# Designing a minibinder for a MANF homolog

The target is the mesencephalic astrocyte-derived neurotrophic factor (MANF) homolog from Rhabditida.

Target sequence: MVFSDMTWAVNLLVSLFLPYCLYAKRQESCEVCEKVLSDVIGNMAASDRSDASKIDEALREHCGGIKGKESKFCFYIGALPESATSIMNDVVKPLSWSMPVEKVCEKLRTMDSQICELKFDKSIDWKTVDLKKLRVKELKKILEDWGEECKGCTEKSEYVAKIVEMKPKYVKNEL

Starting binder sequence: DMFDSLYKVFSANGYQEIFYAFVSYDSWGDDDEEERREIRRQVREILKKLLEEYKKKGDKKTVKIIKELLKELQ

The two are predicted to dock like this:
Amino acid sequence: MVFSDMTWAVNLLVSLFLPYCLYAKRQESCEVCEKVLSDVIGNMAASDRSDASKIDEALREHCGGIKGKESKFCFYIGALPESATSIMNDVVKPLSWSMPVEKVCEKLRTMDSQICELKFDKSIDWKTVDLKKLRVKELKKILEDWGEECKGCTEKSEYVAKIVEMKPKYVKNEL
Amino acid sequence: DMFDSLYKVFSANGYQEIFYAFVSYDSWGDDDEEERREIRRQVREILKKLLEEYKKKGDKKTVKIIKELLKELQ
Repeated sequence: MVFSDMTWAVNLLVSLFLPYCLYAKRQESCEVCEKVLSDVIGNMAASDRSDASKIDEALREHCGGIKGKESKFCFYIGALPESATSIMNDVVKPLSWSMPVEKVCEKLRTMDSQICELKFDKSIDWKTVDLKKLRVKELKKILEDWGEECKGCTEKSEYVAKIVEMKPKYVKNEL
Repeated sequence: DMFDSLYKVFSANGYQEIFYAFVSYDSWGDDDEEERREIRRQVREILKKLLEEYKKKGDKKTVKIIKELLKELQ
């Protein structure tokens, strides 16, 4: 009985870890690729969504008007004039066949692993955030977005103190 | 283009998911060789079935398209 219970408990722990690992793999989905392609397709007229040339045009136009992680995705697939290589046909042809964006992005991952390594910056949940756990870079960005300057700040605690001081002015719906 | 023709025939007959599997596996090389061969076999069998259906309908244009697809997928 004791040996059976211990063996059973070990098997249960392994079973819990295996699904967790598979779930974590799926959580590492290709979020920037999926966002860009969904936006492009979603803004197109239905009659144009089966035309690879129209999708190519829409994707390039969208890519010309964005910045940040989405623009890096555009660069990797060849949708920017300065792109070094192009896999645009491997994007627009599957989309013209109404292939789900998630499937298109998963195949792009196998072609260029950088594509799905792109992740959006996390937005701040002011109800639960612990400012002391943020990096100095993230703290500086908060102040910059508010147009505030932390004169003479060199340590993280000084940035945190400034944000706490200014928070009531900029974060109105906290209560 | 062969894939555009295949898509058109398959989507019209409810075979979109098999088409997506075909284009995903056929273009990715030899590490999934058994799966690729099985999907290619299924695609060929579906095309043979559809060929007979469109012959009965008298749709000569689609019959010609399917015959070309079967030739390319030998």

Every structure and binding effect described here is a computational prediction, not a measurement.

1. Is a binder with phenylalanine in place of Tyr7 predicted to be stronger than the starting design? Prediction: no, about equivalent. In the binder's first helix, Tyr7 rests against the target's Trp97 and hydrogen bonds to its backbone. Phenylalanine keeps the ring contact but lacks the hydroxyl for that bond, and the binder's Trp28 also loses touch with the target's Lys107. Neither lost contact seems essential here. The starting design is retained.

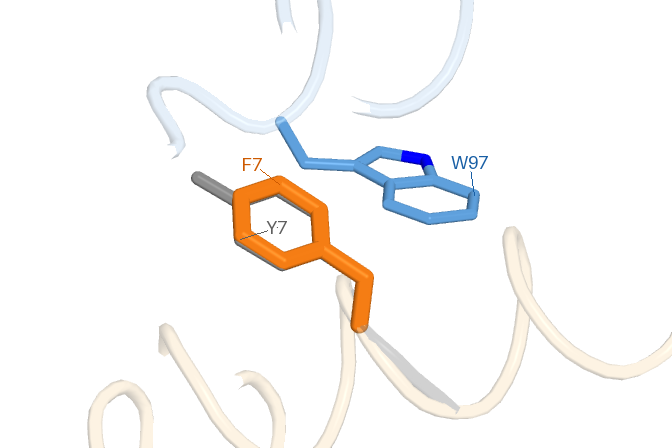
Phenylalanine in place of the binder's Tyr7, with the old side chain in gray overlaid on the new pose, the new side chain in orange and the target's Trp97 in blue. Throughout, dashed lines are the polar contacts of just the one model drawn; the text counts only contacts that most of the models share.

2. Is complex formation favoured or disfavoured by alanine in place of Ser11 and tyrosine in place of Asp30 in the binder? Prediction: favoured. Neither position 11, in the first helix, nor position 30, in a loop, touches the target steadily before or after. The binder does shift, and its Trp28 gains contact with the target's Met99. That added nonpolar contact may help, as may alanine's preference for helices, but the effects of the substitutions cannot be separated. Both are carried forward.

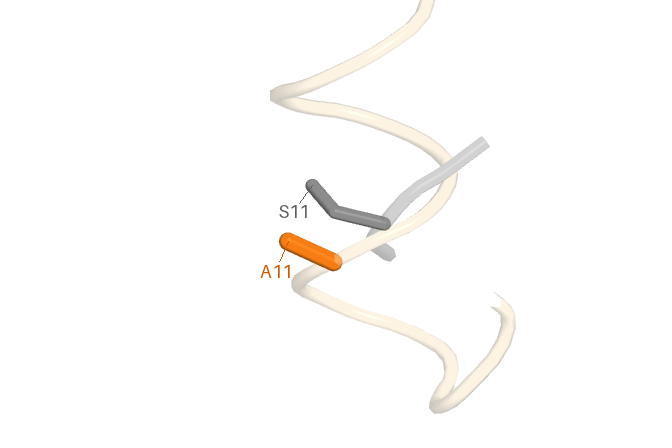
Alanine in place of the binder's Ser11, with no target residue near enough to show.

3. What is the expected affinity change with phenylalanine in place of the binder's Asp4? Prediction: a decrease. Asp4, in the first helix, forms a salt bridge with the target's Lys93 and a hydrogen bond to its Trp97. Phenylalanine can make neither, and instead lies against the target's Ser50 and Trp97. As the pose shifts, the binder's Tyr7 and Phe19 both come away from Trp97. New contacts, from the binder's Asp1, Tyr7 and Tyr20 to the target's Trp97, Ser98 and Lys103 respectively, apparently do not compensate. Asp4 stays.

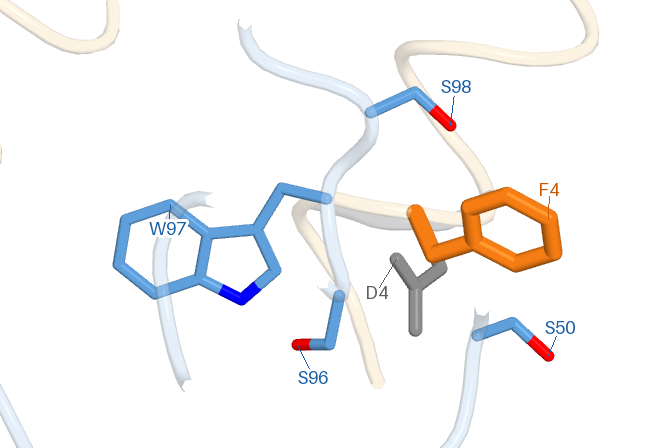
Phenylalanine in place of the binder's Asp4, with the old binder overlaid on the new pose, beside the target's Ser50, Ser96, Trp97 and Ser98.

4. How is the bound state affected by isoleucine in place of Phe22 and glutamate in place of Asp26 in the binder? Prediction: it is destabilised. Both positions lie in the second helix and have no lasting contact with the target in either version. The pose shifts, but the contacts do not explain the decline or show which substitution is responsible. Both are dropped.

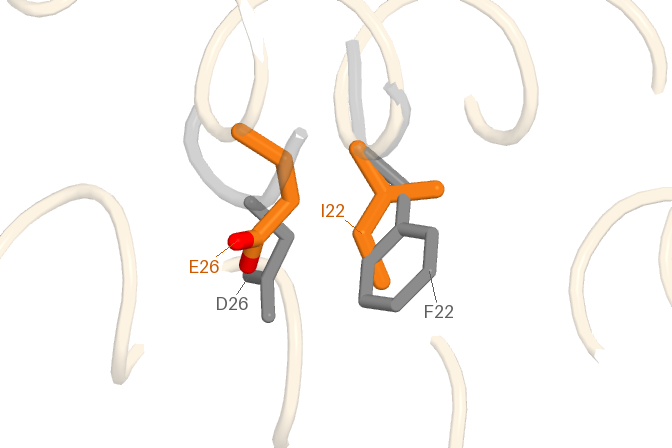
Isoleucine in place of the binder's Phe22 and glutamate in place of its Asp26, with the old binder overlaid on the new pose and no target residue in range.

5. Would tyrosine in place of Ser27 be a step backward for this binder? Prediction: no, a step forward. The small serine in the second helix makes no consistent contact with the target. Tyrosine lays its ring against the target's Lys93, Pro94 and Trp97 and hydrogen bonds to the backbone of its Asn89. A large ring with a polar tip seems well suited to this helical surface. The binder's Trp28 also gains contact with the target's Val104 and, through its own backbone, a hydrogen bond to the target's Lys107. Although the binder's Tyr7 loses its bond to the Trp97 backbone, this becomes the best design so far.

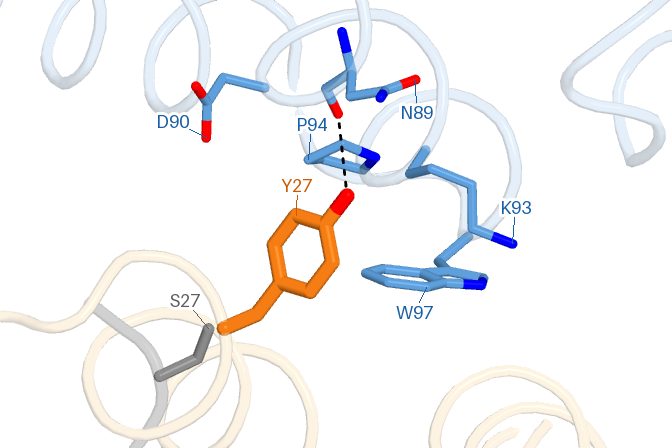
Tyrosine in place of the binder's Ser27, with the target's Asn89, Asp90, Lys93, Pro94 and Trp97.

6. If we put tryptophan in place of Tyr20 and glutamate in place of Lys61 in the binder, do we lose predicted affinity? Prediction: no, we gain it. Tyr20, in the second helix, covers the target's loop of Ser98, Met99 and Pro100 and hydrogen bonds to the target's backbone at Trp97 and Ser98. Tryptophan keeps all of this except the bond to Ser98. Position 61, in the fourth helix, has no steady partner on the target either way. The broader ring may fit the loop better, though the charge reversal at 61 could also contribute. Both substitutions are kept.

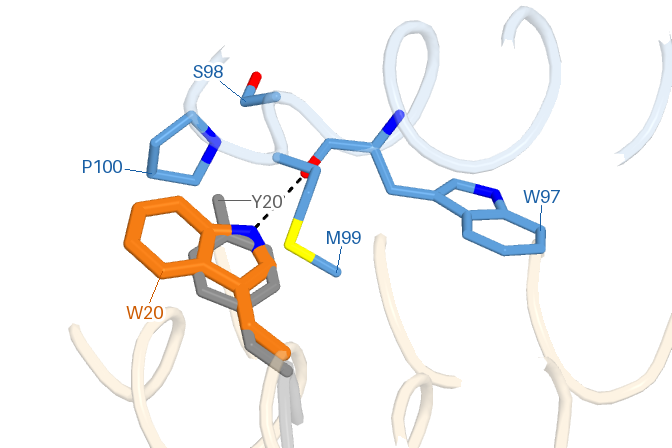
Tryptophan in place of the binder's Tyr20, with the target's Trp97, Ser98, Met99 and Pro100.

7. Is a binder with glutamate in place of Tyr7 expected to be stronger than the best design so far? Prediction: no, roughly equivalent. By now Tyr7 touches the target's Trp97 and hydrogen bonds to its Ser98. Glutamate keeps only the Trp97 contact, and the salt bridge between the binder's Asp4 and the target's Lys93 also disappears. Together with step 1, this suggests that position 7 is fairly tolerant. With no gain from the change, Tyr7 stays.

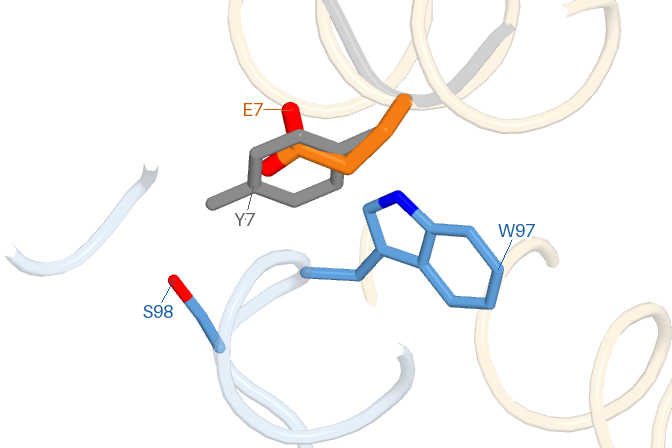
Glutamate in place of the binder's Tyr7, with the old binder overlaid on the new pose, near the target's Trp97 and Ser98.

8. Does tryptophan in place of the binder's Tyr30 favour or disfavour complex formation? Prediction: formation is disfavoured. In the best design so far, this loop tyrosine has come to lean on the target's Lys107, whereas tryptophan only grazes it. An aromatic ring can lie along the hydrocarbon part of a lysine, but the bulkier tryptophan may be harder to position here. Tyr30 is retained.

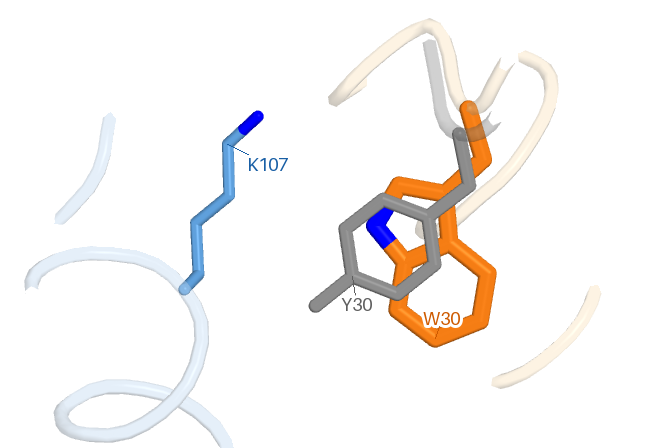
Tryptophan in place of the binder's Tyr30, with the target's Lys107.

9. What affinity change is expected with valine in place of the binder's Phe3? Prediction: a decrease. Either side chain touches the target's Trp97 from the first helix. The difference appears elsewhere: the binder's Tyr27 loses its hydrogen bond to the target's Asn89 backbone and its contacts with the target's Lys93 and Pro94. The cost may therefore be indirect, with valine unsettling another part of the interface. Phe3 stays.

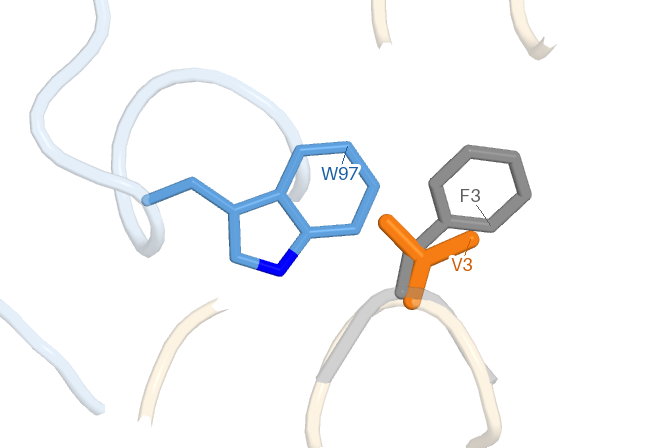
Valine in place of the binder's Phe3, with the old binder overlaid on the new pose, beside the target's Trp97.

10. How would you characterise the impact on the bound state of aspartate in place of Phe3 and glutamate in place of Tyr30 in the binder? Prediction: the bound state is essentially unaltered. Aspartate still touches the target's Trp97, and glutamate replaces the ring contact with the target's Lys107 with a salt bridge. The binder's Val23 parts from the target's Met99, and the backbone of the binder's Trp28 loses its bond to Lys107. The salt bridge may offset these losses, but the paired change leaves that open. Neither substitution is kept.

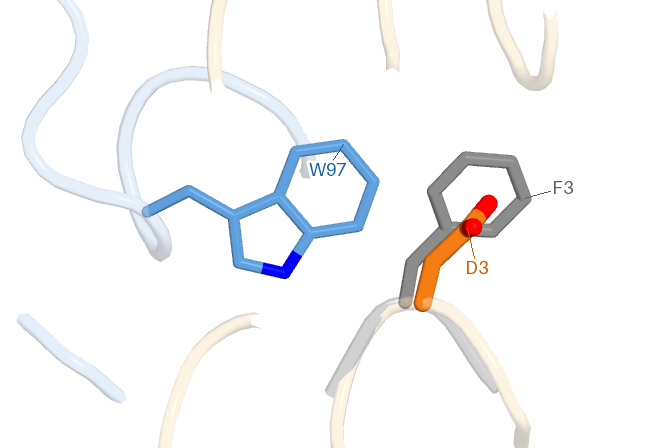
Aspartate in place of the binder's Phe3, with the target's Trp97.

11. Would lysine in place of Ser24 set this binder back? Prediction: no, it moves the design forward. Neither residue makes a stable contact with the target from this site in the second helix, so the contacts do not explain the gain. Lysine suits a helix better than serine and adds a positive charge, either of which might matter. Lys24 joins the best design so far.

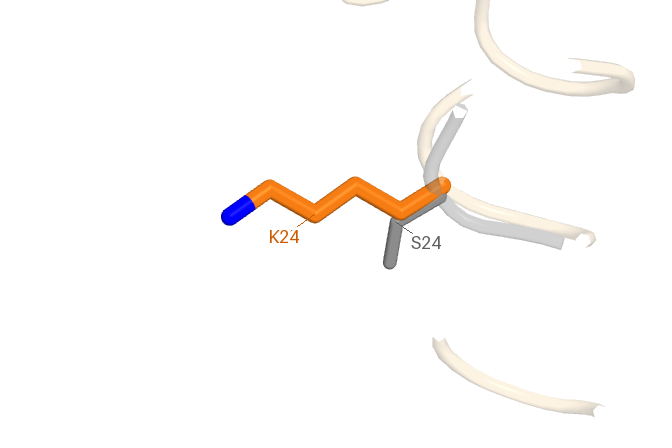
Lysine in place of the binder's Ser24, with no target residue close enough to appear.

12. If we put isoleucine in place of Phe3 and tyrosine in place of Asp4 in the binder, do we lose modelled affinity? Prediction: yes, it falls steeply. Isoleucine stays against the target's Trp97. Tyrosine gives up the salt bridge to the target's Lys93 and the hydrogen bond to Trp97, and merely brushes the target's Ser50 and Trp97. The binder's Trp28 also stops touching the target's Asp90 and bonding to its backbone. As in step 3, a ring seems a poor exchange for the polar contacts of Asp4, although isoleucine may share the blame. Both substitutions are discarded.

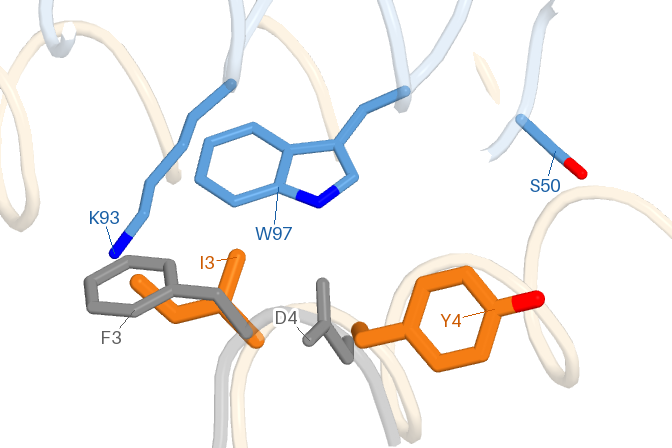
Tyrosine in place of the binder's Asp4 and isoleucine in place of its Phe3, with the target's Ser50, Lys93 and Trp97.

13. Is a binder with leucine in place of Phe3 and glutamine in place of Phe19 predicted to be stronger than the best design so far? Prediction: no, weaker. These phenylalanines meet the target's Trp97 from the first and second helices. Leucine maintains its contact, but the polar glutamine hardly reaches the tryptophan. Thinner nonpolar cover around Trp97 is a plausible cause, though neither substitution is tested alone. Both phenylalanines stay.

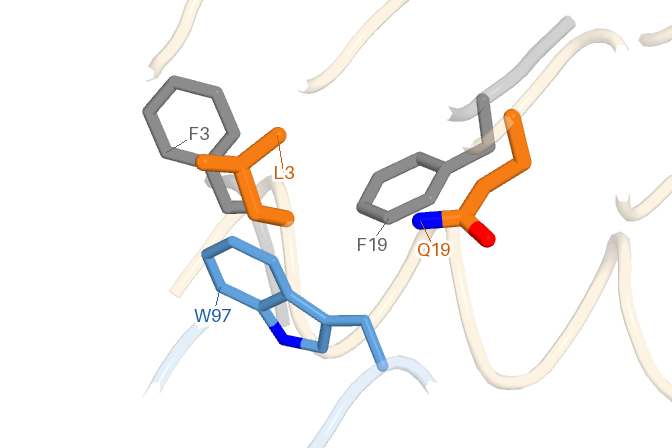
Leucine in place of the binder's Phe3 and glutamine in place of its Phe19, with the target's Trp97.

14. Is complex formation favoured or disfavoured by aspartate in place of the binder's Tyr30? Prediction: neither; formation is about the same. Restoring the original loop residue trades the ring contact with the target's Lys107 for a salt bridge. Lysine has both a hydrocarbon stem and a charged tip, and engaging either seems to serve about equally well. The result also cautions against crediting tyrosine alone for step 2. Tyr30 remains.

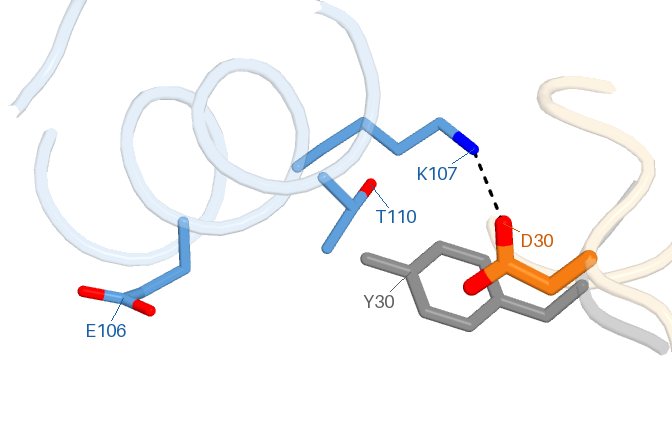
Aspartate in place of the binder's Tyr30, with the target's Glu106, Lys107 and Thr110.

15. What is the expected affinity change with tyrosine in place of Phe19 and leucine in place of Tyr30 in the binder? Prediction: a decrease. Tyrosine at 19 still sits against the target's Trp97, while leucine at 30 loses the contact with the target's Lys107. The cost could come from that loss, from adding a hydroxyl to a nonpolar contact, or from both. Neither substitution is carried forward.

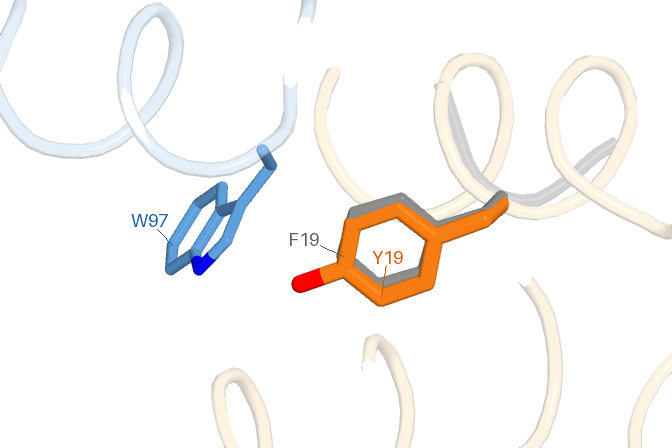
Tyrosine in place of the binder's Phe19, with the target's Trp97.

The best design overall comes from step 11 and is predicted to bind far better than the starting design, with a confidently modelled interface. It carries alanine in place of Ser11, tryptophan in place of Tyr20, lysine in place of Ser24, tyrosine in place of both Ser27 and Asp30, and glutamate in place of Lys61.

Final binder sequence: DMFDSLYKVFAANGYQEIFWAFVKYDYWGYDDEEERREIRRQVREILKKLLEEYKKKGDKETVKIIKELLKELQ

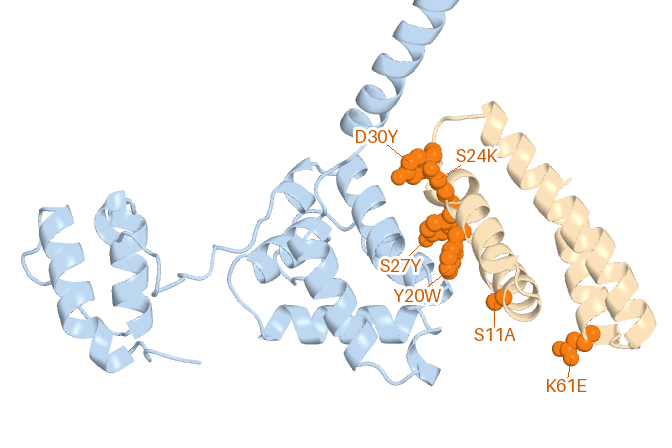
The whole final complex, with the target in pale blue, the binder in pale orange and the side chains that differ from the start as orange spheres.

The predictions favour a binder that surrounds the target's Trp97 with mostly aromatic and nonpolar side chains, here Phe3, Tyr7, Phe19, Val23 and Tyr27. Tyrosine at 27 has the clearest support, since it helps on its own and combines ring contacts with a hydrogen bond to the target's backbone. Large rings extend the interface: the binder's Trp20 covers the target's loop from Ser98 to Pro100, and its Trp28 meets the target's Asp90, Pro94, Met99, Val104 and Lys107.

They also favour partners for the target's lysines. The binder's Asp1 and Asp4 pair with Lys93, with Asp4 also hydrogen bonding to Trp97, and either tyrosine or an acidic residue at binder position 30 suits Lys107. The binder's Ala11, Lys24 and Glu61 accompany predicted gains without steady target contacts, though only Lys24 is tested alone.

Binder position 7 tolerates change, but the predictions argue against an aromatic ring at 4, valine at 3 and tryptophan at 30. Position 3 needs care rather than strictly a ring, since aspartate there is tolerated alongside glutamate at 30. Isoleucine or leucine at 3, glutamine or tyrosine at 19, leucine at 30, and isoleucine at 22 with glutamate at 26 are also best avoided, although each is seen only within a pair of substitutions.